Mutating a nanobody against a monooxygenase

The target is a monooxygenase from Actinomycetota: MSARVSRSVVGIEMMAGEEADAIVAAVLQDVPDASVVPMPGLVLLDVPDRMVIHASAVSEHLGRDWDSRDLNQVVSAYRGYFSRWDDEQVVLSWDPDDQGDASHV

The starting nanobody, numbered sequentially along its chain: QVQLVESGGGLVQAGGSLRLSCAASGSISGIQNMGWYRQAPGKQRELVAAIINGRMIIYADSVKGRFTISRDNAKNTVYLQMNSLKPGDTAVYYCNLDIRVGDWSFKYWGQGTQVTVSS

Predicted structure:
């Protein structure tokens, strides 16, 4: 048995494109040490503990309004639970009751 | 291996109703999320309704109050009740399930069922 405390990583695998790039940029805004691994046609984005995707940040990087519900089209696989999914935030966490961050000002 | 089969589509007059079903084949555990998407000709596929973590329900704004997503746990089947149908609801409707295997969840999609709403 390992004596080390393992950090729970959450992650998404996305189809490469401008939407994925905007999502990566939005997450890196809050978590600069997030792991970004580009692959042919895909990108893997991993963060420690929880991932919060702010719709306003994605929209800013995308240059147009981003509908958080479109995330489902871009993601092919993920690690964690989508604990919040509204027009302000999508949260991925190993706690299915995680409500993410307060609204950003 | 998971295969999804949609049914219940067809031609209906505006104001009418349809009920879509999506049955998952095989012995399945670990269903995390389920949903319905649609794609009209020349448009991107869009969310219609989803059940997240068995409890959080999401609808597209254009269908709120008219469509209801539900699940029959015993049958591993997801339904979409579509009432007050409009010509703008014409599309191919796709079922989606997210299945957890270990730490990973994977998205599976059906082949789609056509819904045509005549004016």

All structures and binding effects described here are predicted, and none is measured.

1. Binder D98, in CDR3, hydrogen-bonds to and lies against Y78 on a target strand. Should we expect D98E to be affinity-enhancing, affinity-reducing or neutral? Strongly affinity-reducing, by prediction. The variant cannot be placed reliably on the target. Glutamate keeps the charge but is one methylene longer, so the bond to Y78 probably depends on aspartate's shorter reach.

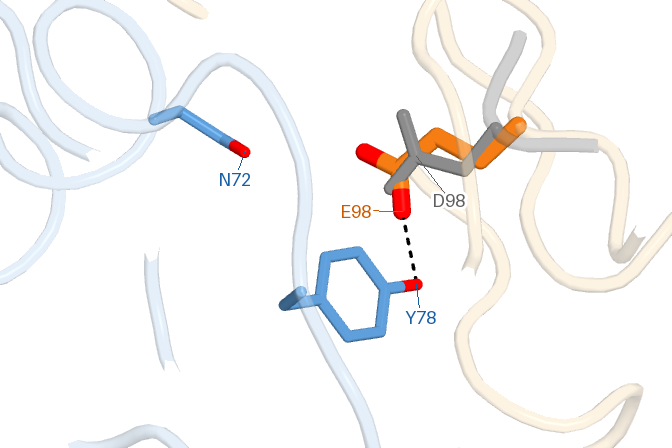
D98E beside target N72 and Y78, with the old side chain gray, the new one orange and target residues blue. Each close-up shows one of several predicted models, with close polar atoms joined by dashes; the text follows the consensus of the predictions, so the two can differ.

2. In CDR3, binder S105 pairs backbone to backbone with target Y78, while K107 does so with S76, hydrogen-bonds to N72 and contacts V75. Does S105D/K107D retain, exceed or fall short of the parent sequence's predicted binding? It falls far short, and no dependable complex emerges. Aspartate favors strands poorly and is costly to bury, which may upset the pairing, but neither mutation can be blamed alone.

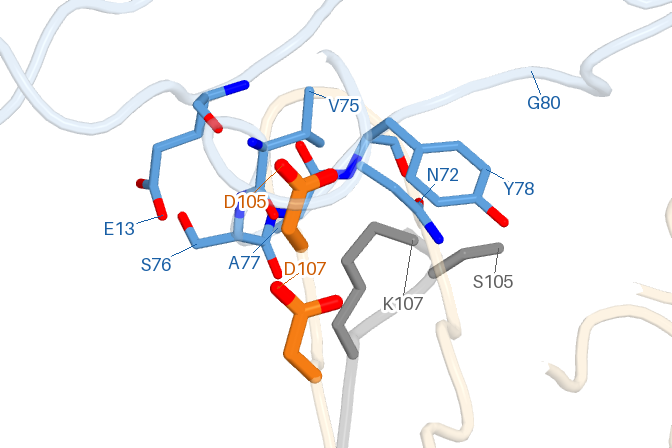
S105D/K107D laid onto the parent's pose, near target E13, N72, V75 to Y78 and G80.

3. Binder R100, in CDR3, hydrogen-bonds to the backbone of target G80 and leans on Y81 and W94. True or false: R100L would boost predicted affinity? True, it goes up, and R100L enters the parent sequence. L100 makes no lasting target contact, but binder Q32 now bonds to the G80 backbone. Perhaps glutamine serves that site without the cost of confining a long, charged arginine.

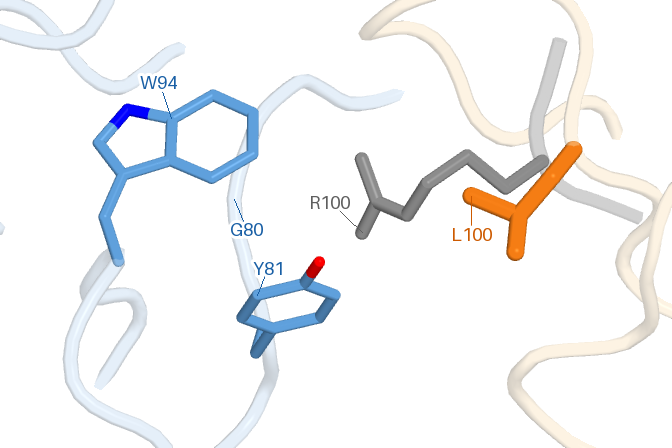
R100L with target G80, Y81 and W94.

4. Binder N96, in CDR3, only grazes target N72, while K107 bonds to N72, touches V75 and pairs with the S76 backbone. Does N96D/K107L do anything to binding at all? Yes, it is predicted to strengthen it, and both mutations are carried forward. D96 still just grazes N72. L107 gives up the N72 hydrogen bond, keeps the backbone pairing and nestles among N72, V75, S76 and Y78, while binder D103 gains contact with target R79. Leucine plausibly suits this partly nonpolar patch, though the credit cannot be divided.

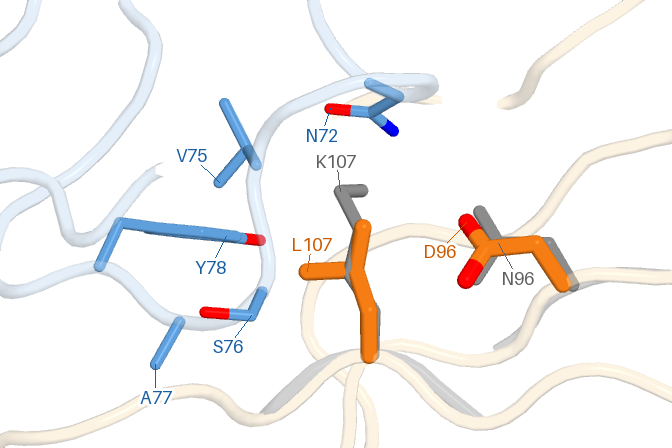
N96D/K107L with target N72 and V75 to Y78.

5. Binder V101, in CDR3, has no regular contact with the target. How would you classify the predicted effect of V101Y on affinity? Neutral, and the parent sequence stands. Tyrosine finds no consistent partner either, so its larger ring presumably has nothing to offer the interface from here.

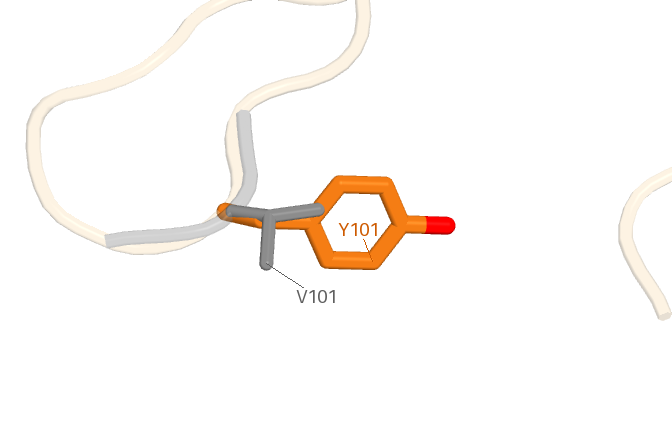
V101Y, with no target residue close enough to draw.

6. Binder I52, in CDR2, rests against the target's aromatic strand residues F82 and W85. Will I52F match, exceed or fall short of the parent's binding? It falls far short in the prediction. F52 touches the same residues, while binder W104 gains target L44 and binder L107 loses target N72. A rigid ring may fit less well than branched isoleucine and shift the nanobody, although the contacts do not explain so large a drop.

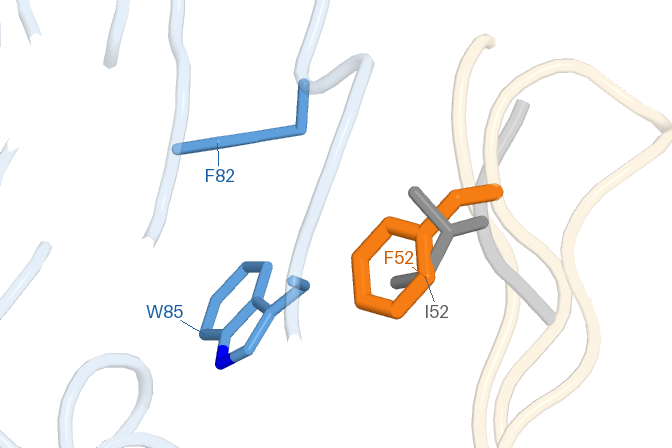
I52F with target F82 and W85.

7. Binder Y59, in CDR2, now only brushes R69 on a target helix. True or false: Y59N would raise affinity? False; predicted affinity stays about level, and Y59 is retained. N59 hydrogen-bonds to R69 through its backbone. That bond needs no particular side chain, which may be why the ring is dispensable.

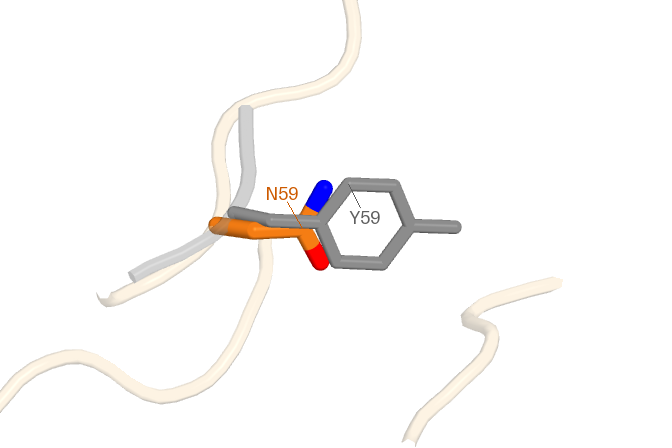
Y59N, with no target residue near enough to show.

8. With binder I52 against target F82 and W85, and binder S105 paired with target Y78, does I52F/S105T change binding? Yes, it weakens computed binding greatly. T105 preserves the pairing, but F52 reaches only W85. Binder Q32 loses target Y78 and G80, and binder D103 loses R79, although W104 gains L44. Since I52F alone produces a large drop, we can say only that threonine does not rescue it.

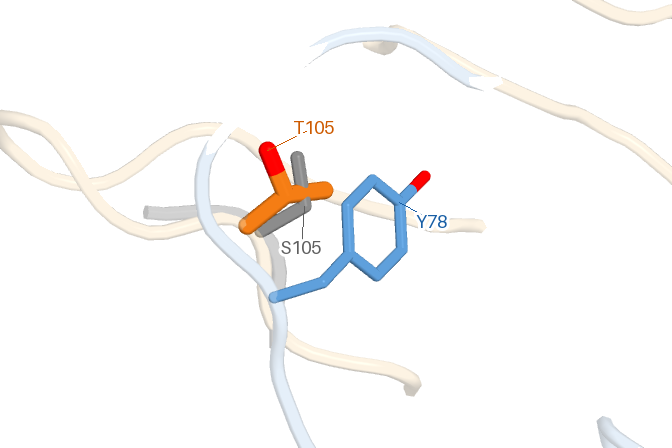
S105T with target Y78.

9. Take binder I52 again, against target F82 and W85, along with Y59 at the fringe of R69. Is I52F/Y59N affinity-enhancing, affinity-reducing or neutral? It is predicted to be sharply affinity-reducing. F52 keeps both aromatic neighbors, and N59 hardly reaches R69. Y59N is neutral by itself, so phenylalanine is the likely cause.

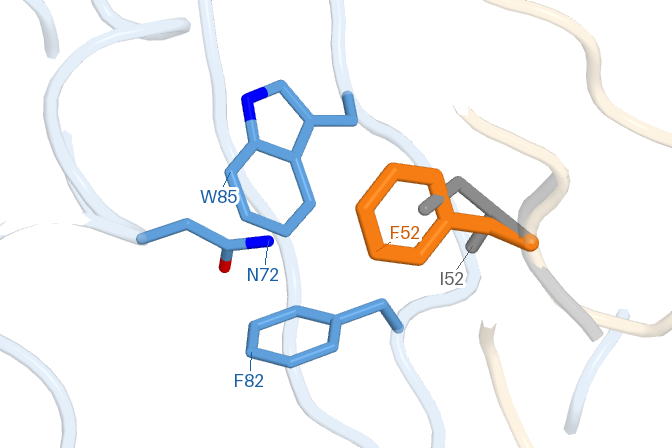
I52F with target N72, F82 and W85.

10. Binder Q32, in CDR1, lies against target Y78 and Y81 and hydrogen-bonds to the G80 backbone. Does Q32F retain, exceed or fall short of the parent's modelled binding? It falls short by a wide margin, with no trustworthy placement on the target. The neighboring tyrosines might seem to invite a ring, but phenylalanine cannot replace the amide's hydrogen bond and may crowd the site.

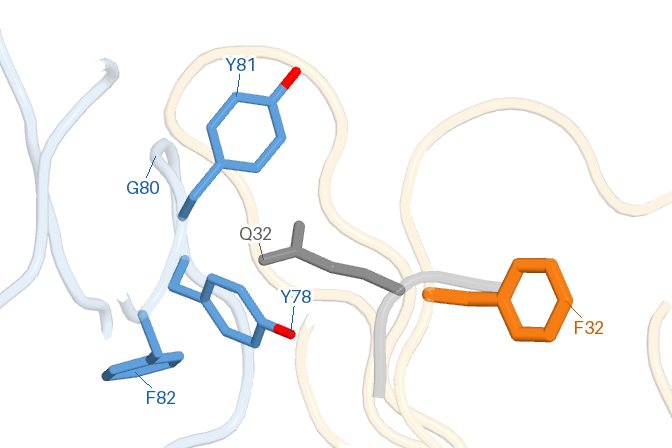
Q32F laid onto the parent's pose, with target Y78, G80, Y81 and F82.

11. Binder W104, in CDR3, covers target A77, Y78 and R79. True or false: W104A would boost affinity? False; predicted affinity drops steeply, and the binding arrangement becomes uncertain. A methyl group cannot cover the stretch of strand that an indole does, which suggests that tryptophan is an anchor.

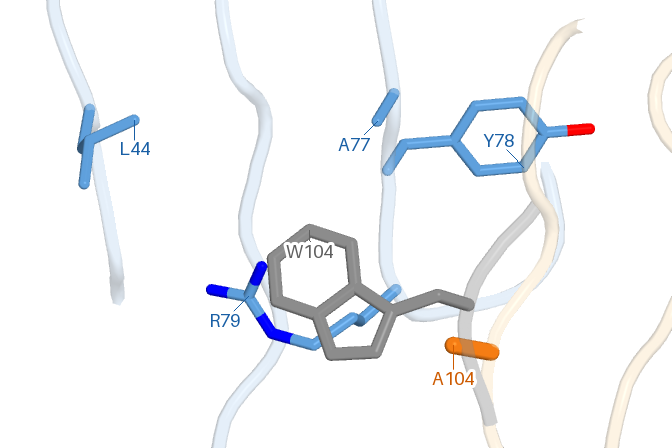
W104A with target L44, A77, Y78 and R79.

12. Binder Y59 and D96 make only glancing contact with target R69 and N72, respectively. Does Y59F/D96G do anything to binding? Yes, it is predicted to weaken it. F59 makes a backbone hydrogen bond to R69, G96 loses touch with the target, and binder D103 leaves target R79. Position 59 tolerates asparagine, so suspicion falls on glycine loosening the base of CDR3, but D96G is not tested alone.

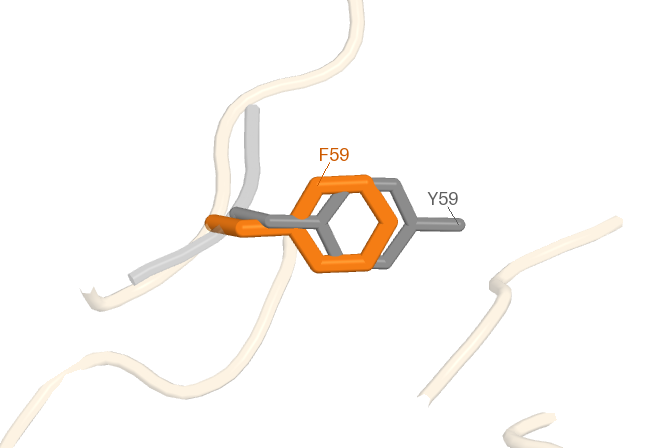
Y59F, with no target residue close enough to appear.

13. Binder Y59 skims target R69, and S105 pairs with target Y78. Would you class Y59G/S105R as enhancing, reducing or neutral for affinity? Heavily reducing, as modelled, and the complex is no longer well defined. Glycine could destabilize the binder's strand, or arginine could bring an unwelcome charge near target R79. This round cannot separate those possibilities.

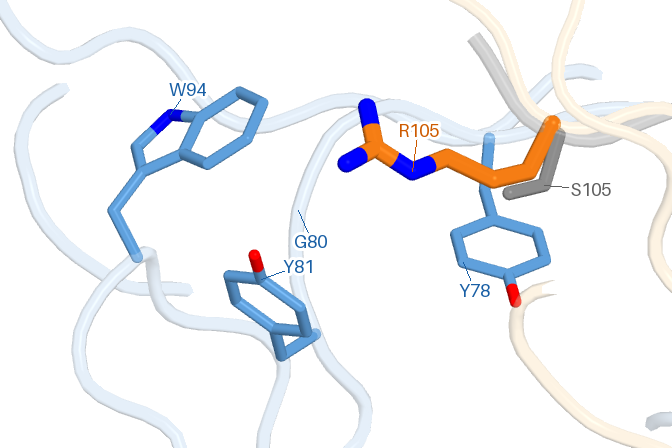
S105R with target Y78, G80, Y81 and W94.

14. Binder S105 touches target Y78 and pairs with its backbone. Does S105Y alone retain, exceed or fall short of the parent's binding? It is predicted to exceed it, and S105Y joins the parent sequence. Y105 keeps both interactions. Binder Q32 gains a hydrogen bond to the target's F82 backbone, R45 gains one to Q73, and W104 reaches G11; meanwhile I52 loses F82, and D103 loses R79 and W94. Tyrosine favors strands and offers Y78 a broad face, so it may steady the pairing as the interface resettles.

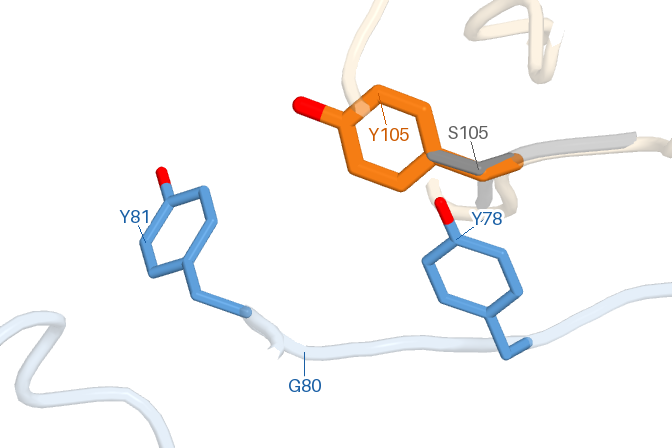
S105Y with target Y78, G80 and Y81.

15. In CDR2, binder N53 hydrogen-bonds to the backbone of target F82, and M56 lies along S83 and R84. True or false: N53D/M56L would improve affinity? False; computed affinity goes down. D53 loses the bond and merely brushes Y81, F82 and P96, while L56 keeps only R84. Aspartate cannot donate a hydrogen bond as asparagine can, and leucine has less reach than methionine, so either could contribute.

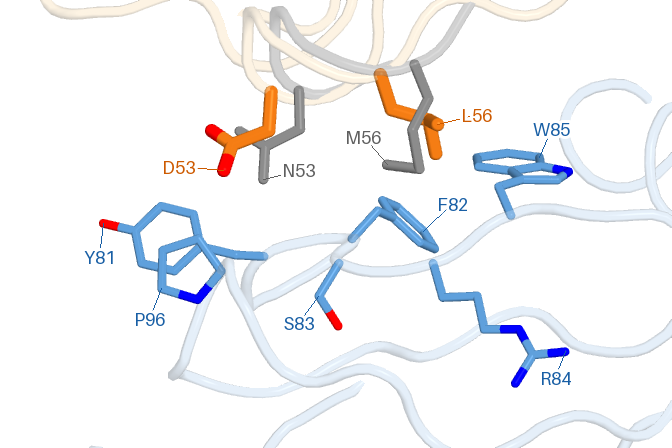
N53D/M56L with target Y81 to W85 and P96.

16. Binder F106, in CDR3, sits against target A77. Does F106Y make any difference to binding? Not really, it is neutral in the prediction, and F106 stays. Y106 meets A77 too, so the ring probably does the work, with no evident partner for the added hydroxyl.

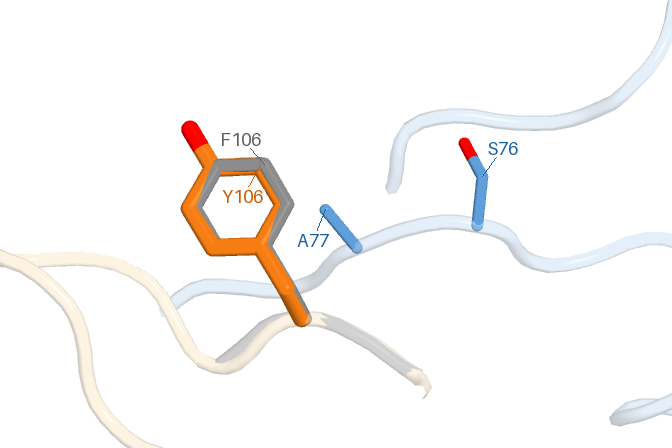
F106Y with target S76 and A77.

17. In the parent sequence carrying Y105, binder I52 touches only target W85. How would you classify I52F in this setting? Strongly affinity-reducing, by prediction. F52 still meets W85, but binder R45 loses a hydrogen bond to target Q73. That distant change again hints that the ring disturbs how the nanobody sits.

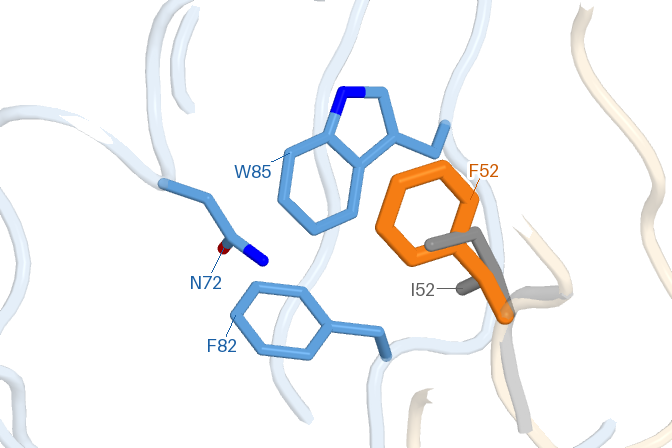
I52F shown with target N72, F82 and W85.

The best design comes from round 14 and carries N96D/R100L/S105Y/K107L. Its modelled interface is confident, and it is predicted to bind far better than the starting nanobody: QVQLVESGGGLVQAGGSLRLSCAASGSISGIQNMGWYRQAPGKQRELVAAIINGRMIIYADSVKGRFTISRDNAKNTVYLQMNSLKPGDTAVYYCDLDILVGDWYFLYWGQGTQVTVSS

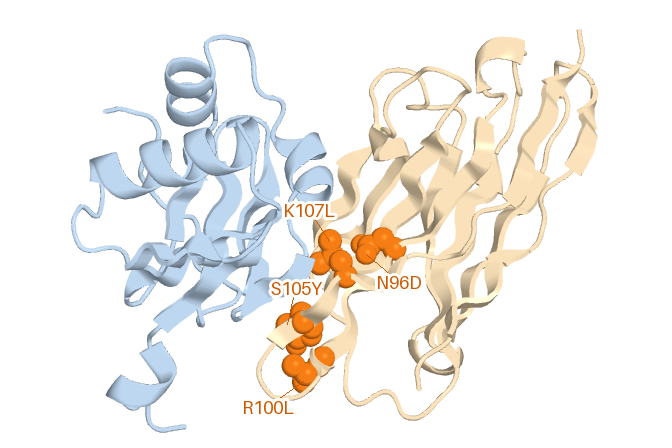
The whole final complex, with the target pale blue, the binder pale orange and side chains that differ from the start as orange spheres.

What does this target want from a binder? The predictions favor a CDR3 that pairs with the target's S76 to Y78 strand through binder positions 105 and 107, with tyrosine at 105 and leucine at 107, the latter tested alongside D96. They favor a large tryptophan at binder 104, either phenylalanine or tyrosine at 106, and a short aspartate at 98 to bond with target Y78. Leucine is preferred to arginine at binder 100, and glutamine at 32 supplies hydrogen bonds to the target's G80 and F82 backbone.

In CDR2, the predictions favor isoleucine at 52 against target W85, and keeping N53 and M56. Binder N33 with target Y78, Y37 and R45 with the N72/Q73 helix, R55 with D97, and L47, I58 and D61 with R69 also carry the modelled interface, though none is mutated here. Binder positions 59 and 101 show some tolerance.

The predictions argue against phenylalanine at binder 32 or 52, a longer acid at 98 and alanine at 104. Charged residues at 105, aspartate at 107 and glycine at 59 or 96 also look unfavorable, but that evidence comes only from paired mutations.